Interviewer: The target is a YbaK/aminoacyl-tRNA synthetase-associated domain-containing protein from Bacillota, with this sequence: MEELRILLNNSAVDFEILPNEKPILSVNDALGVYEICETAPTIIIKSEKGYFALLLSGDRDRIDFKQIKKILQCKNVRMASAEEVSEASGFEAGSVPLVGHHLPCVLDQHLLNYPYVYGGVGDANFTLKINPRDLIKVNDIVAEID

The starting design is a 73-residue minibinder: MSEYERRVREEAERIVKEKYGHLSDPARDIIVLTLMLYAKPSPKFEGMTSEEIVNKLLEEAKDEVEDVEKRDQ

Backbone model:
């Protein structure tokens, strides 16, 4: 957590780290605290080229894996298993942070519709509030989906 | 985890183990995780049992599940 604060401060990003009254491990846990469309879950996927992080809007109903294959120029893409999430990111599924996993990212352009989005920090007791336009400053955004 | 999410996940694990018992444990785990991505509470599930919800999710995710099966072989 302290390393994340240092990274974000040094990157001149517009952010705030907010304590949660109850642990948040999924978009459903955030209901009643944040608007679902302002949530930003991080989903880890595996391909033949390695792991990627999808930075998604919580309002997105479905991941179009055919689109993801095309954009990343991959033949094989699937969800990472819980063990693979831990190995690839160093964080548990449900707690993957929006920043600091050090994976190449696919950005959901729906996030850009809001002044702030709310995502993980690697600790279910806190939430990262961040201007989504600043995500490129602190993540390796290799592709975007509409 | 909400009570809804817990019920749906438990049922998904049961049904996936029954239908995909020939797959590895990691492959079944990936299928369950894929289903849970789509399992948000929705008016389209109103009145459905957890089993009905899981079967609907499996149909909607058919292509992803087939890809998991092929790669587990």
């Amino acid at each position: 957590m302290e390393e994340l604060r240092i990274l974000l401060n040094n990157s001149a990003v517009d952010f705030e780290i907010l304590p949660n009254e109850k642990p948040i491990l999924s978009v459903n846990d955030a209901l009643g605290v944040y608007e679902i469309c302002e949530t930003a879950p991080t989903i880890i996927i595996k391909s033949e080229k390695g792991y990627f992080a999808l930075l998604l809007s919580g309002d997105r109903d479905r991941i179009d894996f055919k689109q993801i294959k095309k954009i990343l120029q991959c033949k094989n893409v699937r969800m990472a298993s819980a063990e693979e999430v831990s190995e690839a990111s160093g964080f548990e599924a449900g707690s993957v942070p929006l920043v600091g996993h050090h994976l190449p990212c696919v950005l959901d352009q729906h996030l850009l519709n809001y002044p702030y989005v709310y995502g993980g920090v690697g600790d279910a007791n806190f939430t990262l509030k961040i201007n989504p336009r600043d995500l490129i400053k602190v993540n390796d955004i290799v592709a975007e989906i509409d | 985890m909400s009570e809804y999410e817990r019920r749906v996940r438990e049922e998904a694990e049961r049904i996936v183990k029954e239908k995909y018992g020939h797959l590895s444990d990691p492959a079944r785990d990936i299928i369950v995780l894929t289903l849970m991505l789509y399992a948000k509470p929705s008016p389209k599930f109103e009145g459905m049992t957890s089993e009905e919800i899981v079967n609907k999710l499996l149909e909607e995710a058919k292509d992803e599940v087939e890809d998991v099966e092929k790669r587990d072989q």

How does it sit on the target?

Designer: It has no reliable placement. All structures and outcomes here are computed from models of the two proteins together, not measured. Each step alters the template, meaning the best design so far.

Interviewer: P41N replaces a binder loop proline that has no established contacts. Is predicted binding worse or better?

Designer: Neither; about unchanged. A more flexible residue leaves the placement uncertain, and the template stays.

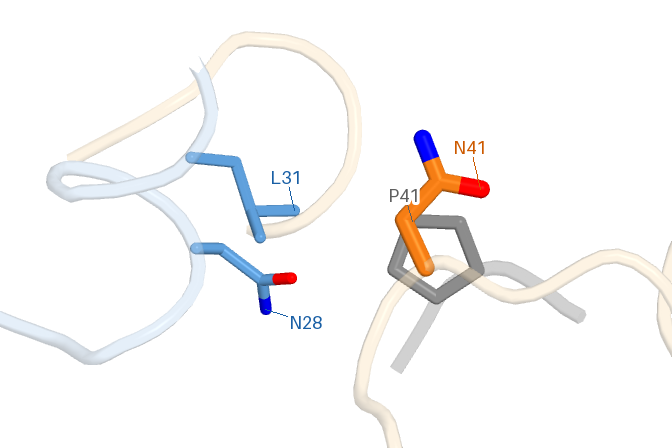
P41N near target Asn28 and Leu31, with the old side chain gray, the new one orange and target residues blue. The close-ups each come from a single predicted structure, whose polar contacts are dashed; the text goes by what most predictions agree on, which may be fewer bonds.

Interviewer: I30K and Y38W change the binder's second helix, and K40Y a loop, all without known partners. Do they weaken or strengthen modelled binding?

Designer: They weaken it. There is still no dependable pose, and the loss cannot be assigned to any one replacement.

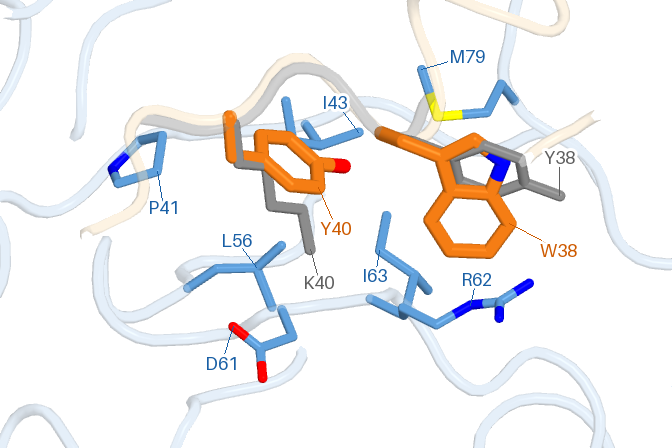
K40Y and Y38W near target Leu56, Asp61, Arg62 and Ile63, with the old binder laid onto the new pose.

Interviewer: Is predicted binding enhanced by T34F in the second helix with E60Q and R71H in the third, where contacts are equally unclear?

Designer: No, diminished. The variant adds bulk and removes charges, but its placement is too uncertain to show what matters.

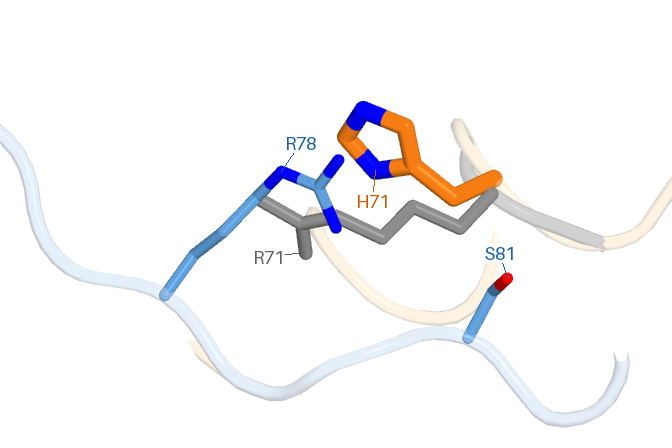
R71H near target Arg78 and Ser81, with the old binder laid onto the new pose.

Interviewer: Were the binder to carry K40M, making that loop lysine hydrophobic, how would it fare?

Designer: Likely worse than the template. No trustworthy contacts explain why.

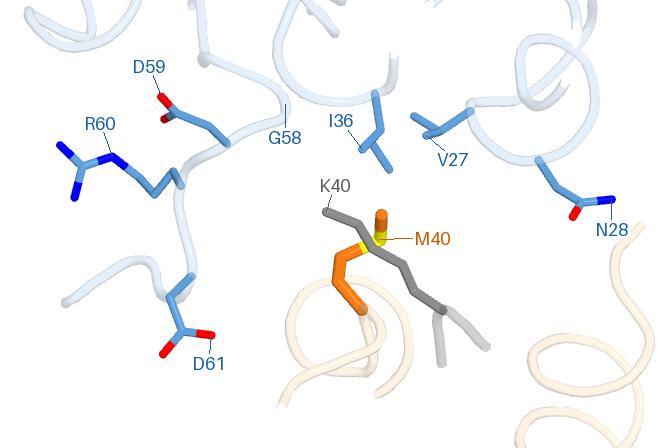
K40M near target Gly58, Asp59, Arg60 and Asp61.

Interviewer: Binder Asp67, in the third helix, also has no assigned partner. Is modelled binding worse or better with D67I?

Designer: Worse. The acid may be useful there, although without a settled pose that is only a guess.

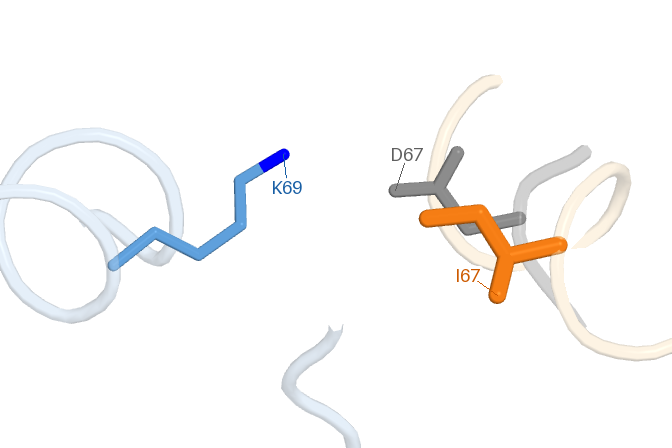
D67I near target Lys69.

Interviewer: On the same unplaced template, does K40Y in the loop, with A61G and D67N in the third helix, weaken or strengthen predicted binding?

Designer: It weakens it, and the pose remains unresolved. Glycine tends to loosen helices, but any of these replacements could be responsible.

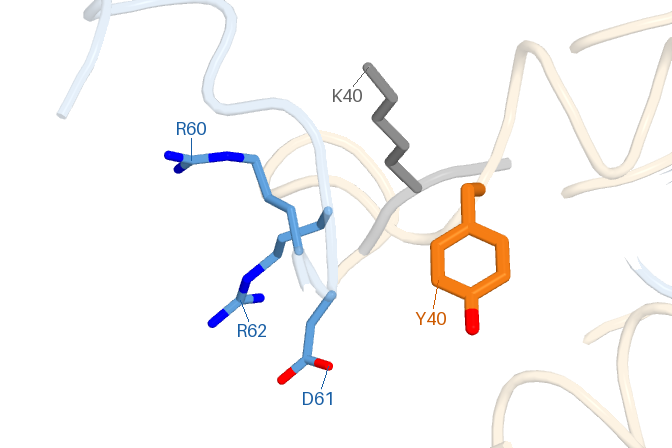
K40Y near target Arg60, Asp61 and Arg62, with the old binder laid onto the new pose.

Interviewer: Is modelled binding enhanced by Y38W alone, replacing the second-helix tyrosine whose contacts are unknown?

Designer: Yes, enhanced, and this becomes the template. The binder now takes a credible position, with Trp38 against the target loop of Arg60, Asp61, Arg62 and Ile63. The broad indole ring probably provides an anchor. That suggests the earlier combination suffers from including I30K, K40Y or both.

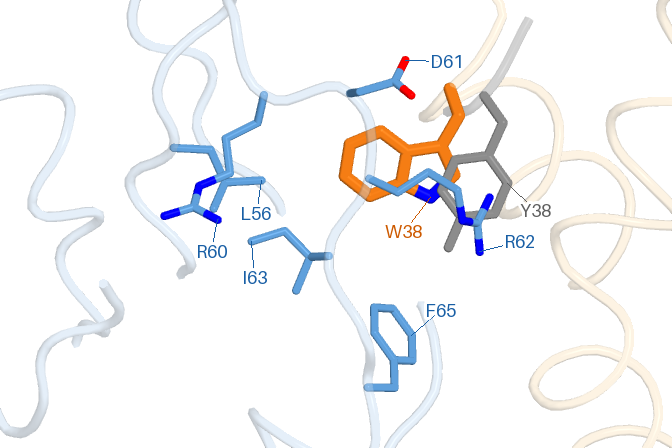
Y38W among target Leu56, Arg60, Asp61, Arg62, Ile63 and Phe65.

Interviewer: Binder Arg71, in the third helix, hydrogen-bonds to target Asn76 and the Lys75 backbone, close to the target's positive Lys69. How would a binder carrying R71E fare?

Designer: Likely far better than the template, so it carries forward. Glu71 lies against target Arg78 and forms a salt bridge with it, while binder Leu37 gains contact with target Phe65. Trading repulsion for attraction on this basic surface seems to outweigh the lost hydrogen bonds.

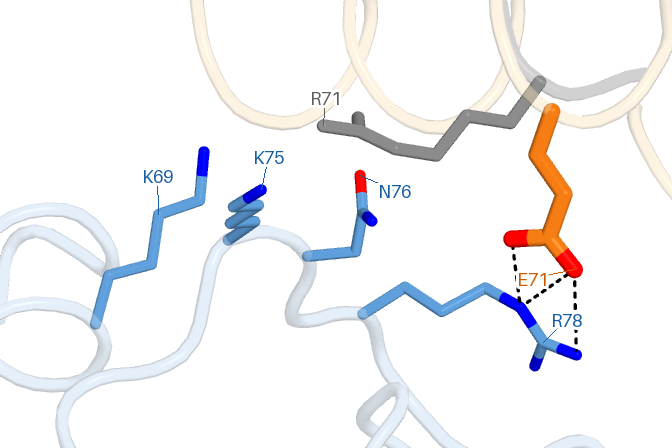
R71E near target Lys69, Lys75, Asn76 and Arg78.

Interviewer: Binder Leu37, in the second helix, touches target Ile43 and Phe65. Binder Lys44, in a loop, pairs with target Asp61, and binder Asp67 with target Lys69. Is predicted binding worse or better with L37I, K44L and D67P?

Designer: Far worse, and the binder loses its defined placement. Removing those salt bridges, reshaping a hydrophobic contact and putting proline in a helix could all contribute.

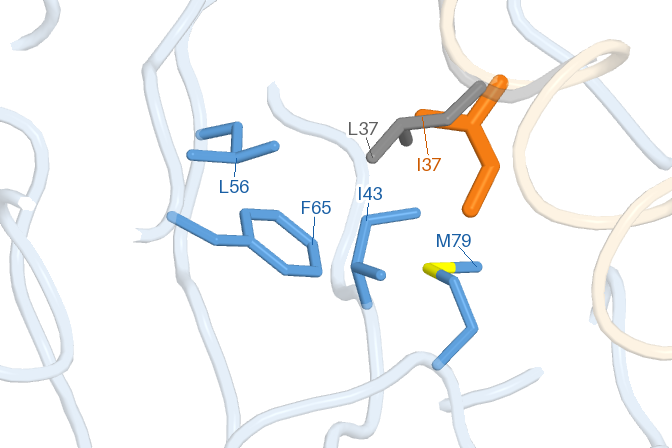
L37I near target Ile43, Leu56, Phe65 and Met79, with the variant laid onto the earlier design's pose.

Interviewer: Binder Glu64, in the third helix, makes a salt bridge to target Arg62, touches target Phe65 and hydrogen-bonds to its backbone. It also sits near the target's acidic Asp64. Does E64Q weaken or strengthen modelled binding?

Designer: It weakens it. Gln64 still touches Phe65, but the salt bridge and hydrogen bond disappear. Binder Leu37 also leaves Phe65, and binder Glu60 loses its backbone hydrogen bond to target Arg62. The charge apparently earns more than the nearby repulsion costs.

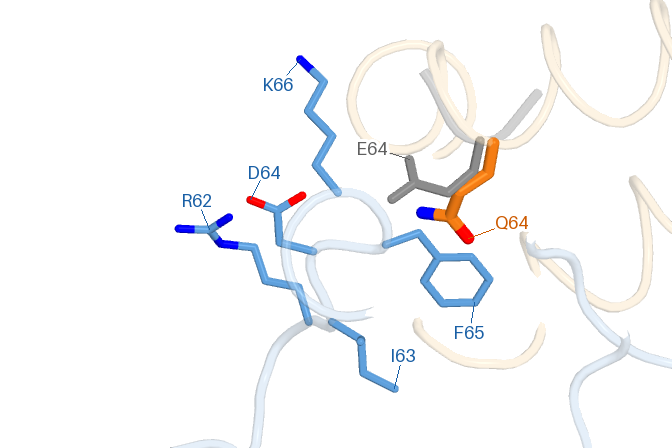
E64Q near target Arg62, Asp64 and Phe65.

Interviewer: Binder Pro26, in the second helix, has no consistent contact with the target. Is predicted binding enhanced by P26K?

Designer: Yes, enhanced, and it joins the template. Lys26 forms a salt bridge with target Glu84, which probably outweighs its closeness to the target's positive Arg78.

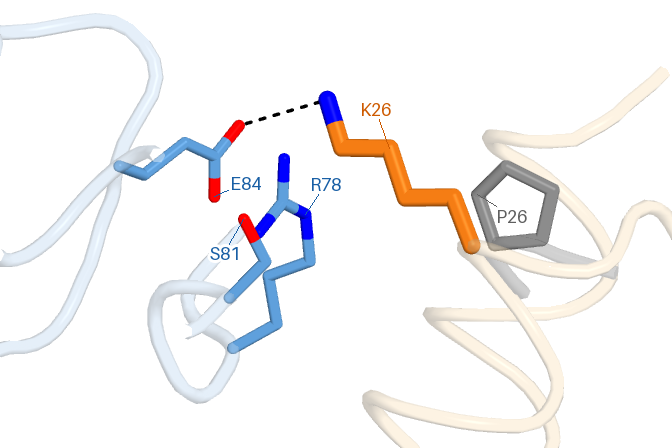
P26K near target Arg78, Ser81 and Glu84.

Interviewer: Binder Trp38 rests on the target loop from Arg60 to Ile63, while binder Lys44 and Glu71 pair with target Asp61 and Arg78. How would W38R, K44R and E71D fare together?

Designer: Likely far worse than the template, with no dependable pose left. K44R and E71D preserve charge but alter reach, and W38R puts a positive charge beside target arginines. Losing the ring is a plausible cause, though this step does not isolate it.

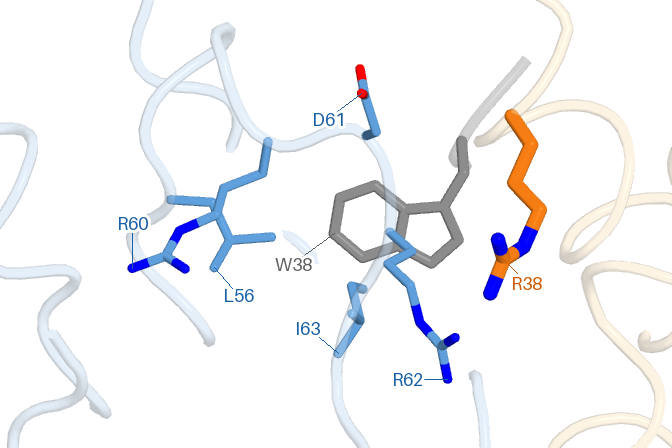
W38R near target Leu56, Arg60, Asp61, Arg62 and Ile63.

Interviewer: Is modelled binding worse or better with L37F, enlarging the binder leucine that meets target Ile43 and Phe65?

Designer: Worse. Phe37 keeps target Ile43 and reaches Pro41, Leu56 and Met79, but leaves Phe65. Binder Thr34 and Asp67 gain contacts too, while binder Glu64 loses its hydrogen bond to the target Phe65 backbone. The ring may shift the binder out of a better fit, despite touching more residues.

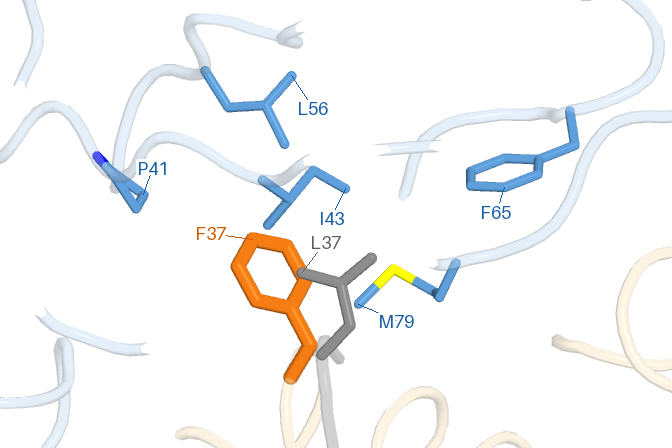
L37F among target Pro41, Ile43, Leu56, Phe65 and Met79.

Interviewer: W38Y restores tyrosine where the binder's tryptophan spans target Arg60 to Ile63. Does that weaken or strengthen predicted binding?

Designer: It weakens it. Tyr38 hydrogen-bonds to the target Ile63 backbone, but its packing shrinks to Arg62. Binder Glu60 and Asp63 also stop resting against target Arg62 and Lys66. The new bond seems a poor trade for the larger ring's coverage.

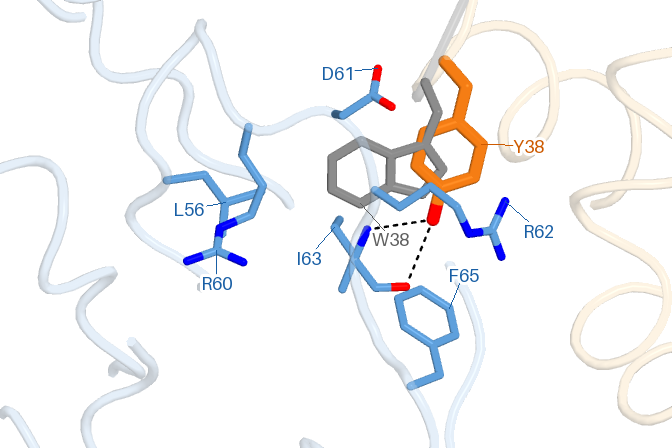
W38Y near target Arg60, Asp61, Arg62 and Ile63.

Interviewer: Is modelled binding enhanced by K44Y, replacing the binder lysine that pairs with target Asp61?

Designer: No, diminished. Tyr44 finds no lasting partner, and binder Glu60 no longer leans on target Arg62. The missing salt bridge is the likely cost.

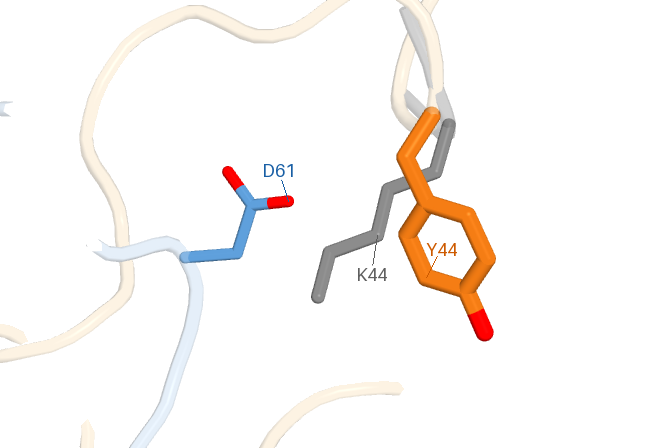
K44Y near target Asp61.

Interviewer: Binder Ser2, in a loop, only grazes target Asn28 and Asp29. The binder's own Asp29, in the second helix, has no regular partner, and its Glu60 touches target Arg62 and bonds to it through the backbone. How would S2H, D29E and E60Q fare?

Designer: Likely better than the template, and all three carry forward. His2 lies against target Asn28 and Leu31, with a backbone hydrogen bond to target Asp29. Glu29 reaches target Ser81 and hydrogen-bonds to the Ala82 backbone, while Gln60 keeps only its backbone bond. Binder Leu33 gains target Met79, and binder Val68 loses target Arg78. The longer side chains at 2 and 29 may extend the interface, but the credit cannot be divided.

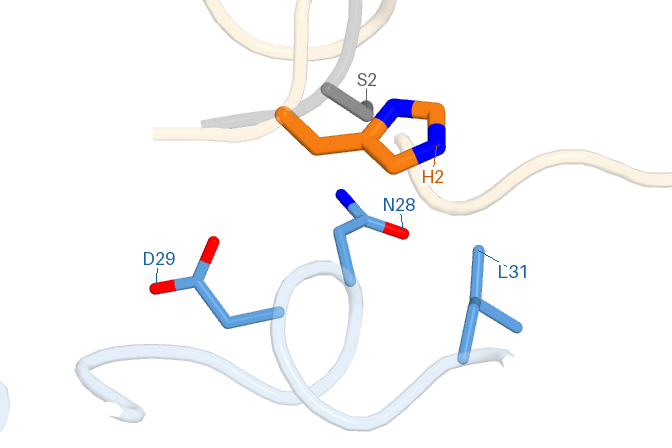
S2H near target Asn28, Asp29 and Leu31.

Interviewer: Binder Leu33, in the second helix, sits against target Met79 and Ser81. Is predicted binding worse or better with L33R?

Designer: Neither; about unchanged, so the template keeps leucine. Arg33 retains those contacts and hydrogen-bonds to the target Ala80 backbone, and binder Val68 regains target Arg78. However, binder His2 loses its bond to target Asp29, and binder Leu37 leaves target Phe65. The gains and losses may cancel.

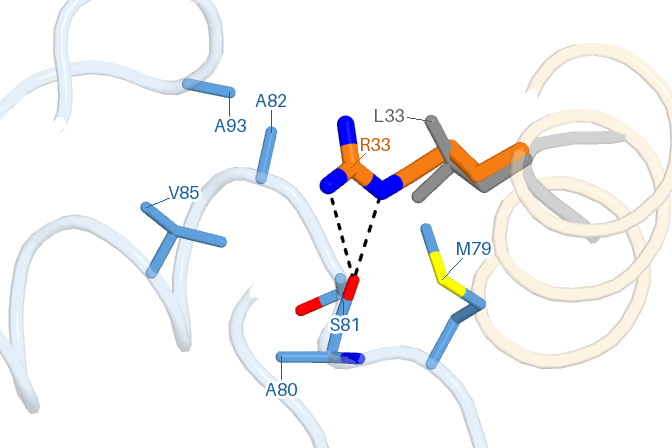
L33R near target Met79, Ala80 and Ser81.

Interviewer: Which design ranks highest overall?

Designer: The one carrying S2H, P26K, D29E, Y38W, E60Q and R71E. It has a confidently modelled interface and is predicted to bind far better than the start. Its sequence is: MHEYERRVREEAERIVKEKYGHLSDKAREIIVLTLMLWAKPSPKFEGMTSEEIVNKLLEQAKDEVEDVEKEDQ

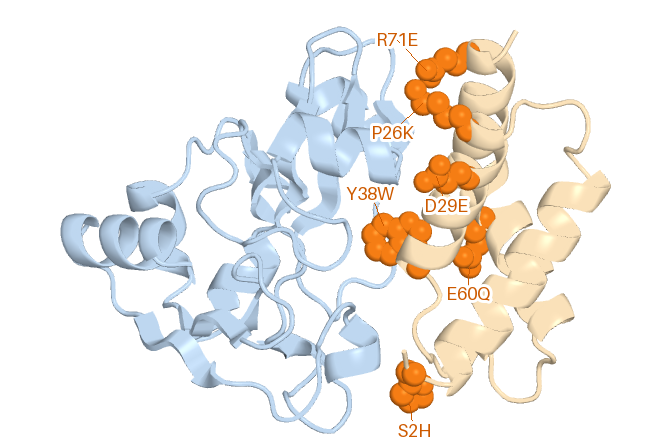
The whole final complex, with the target pale blue, the binder pale orange and side chains that differ from the start as orange spheres.

Interviewer: What does this target want from a binder?

Designer: The predictions favor a hydrophobic center on the binder's second helix. Position 38 prefers tryptophan to tyrosine, covering target Leu56 and the loop from Arg60 to Ile63. Position 37 prefers leucine to phenylalanine, against target Ile43 and Phe65. Binder Ile30 and Leu33 cover target Met79 and Ser81, with arginine tolerated at 33.

Around that center, they favor complementary charges. Binder Glu71 opposite target Arg78 brings the largest predicted gain. Binder Glu64 pairs with target Arg62, and binder lysines 26 and 44 with target Glu84 and Asp61. Binder Asp63 and Asp67 meet target Lys66 and Lys69, and binder Lys40 bonds to the target backbone at Gly58 and Arg60, though the evidence for those roles is less direct. Binder His2, Glu29 and Gln60 are supported only as a group.

The models argue against arginine at binder position 71, removing the charges at 44 or 64, shrinking the ring at 38 and adding bulk at 37. An extra contact or hydrogen bond need not help when it displaces others.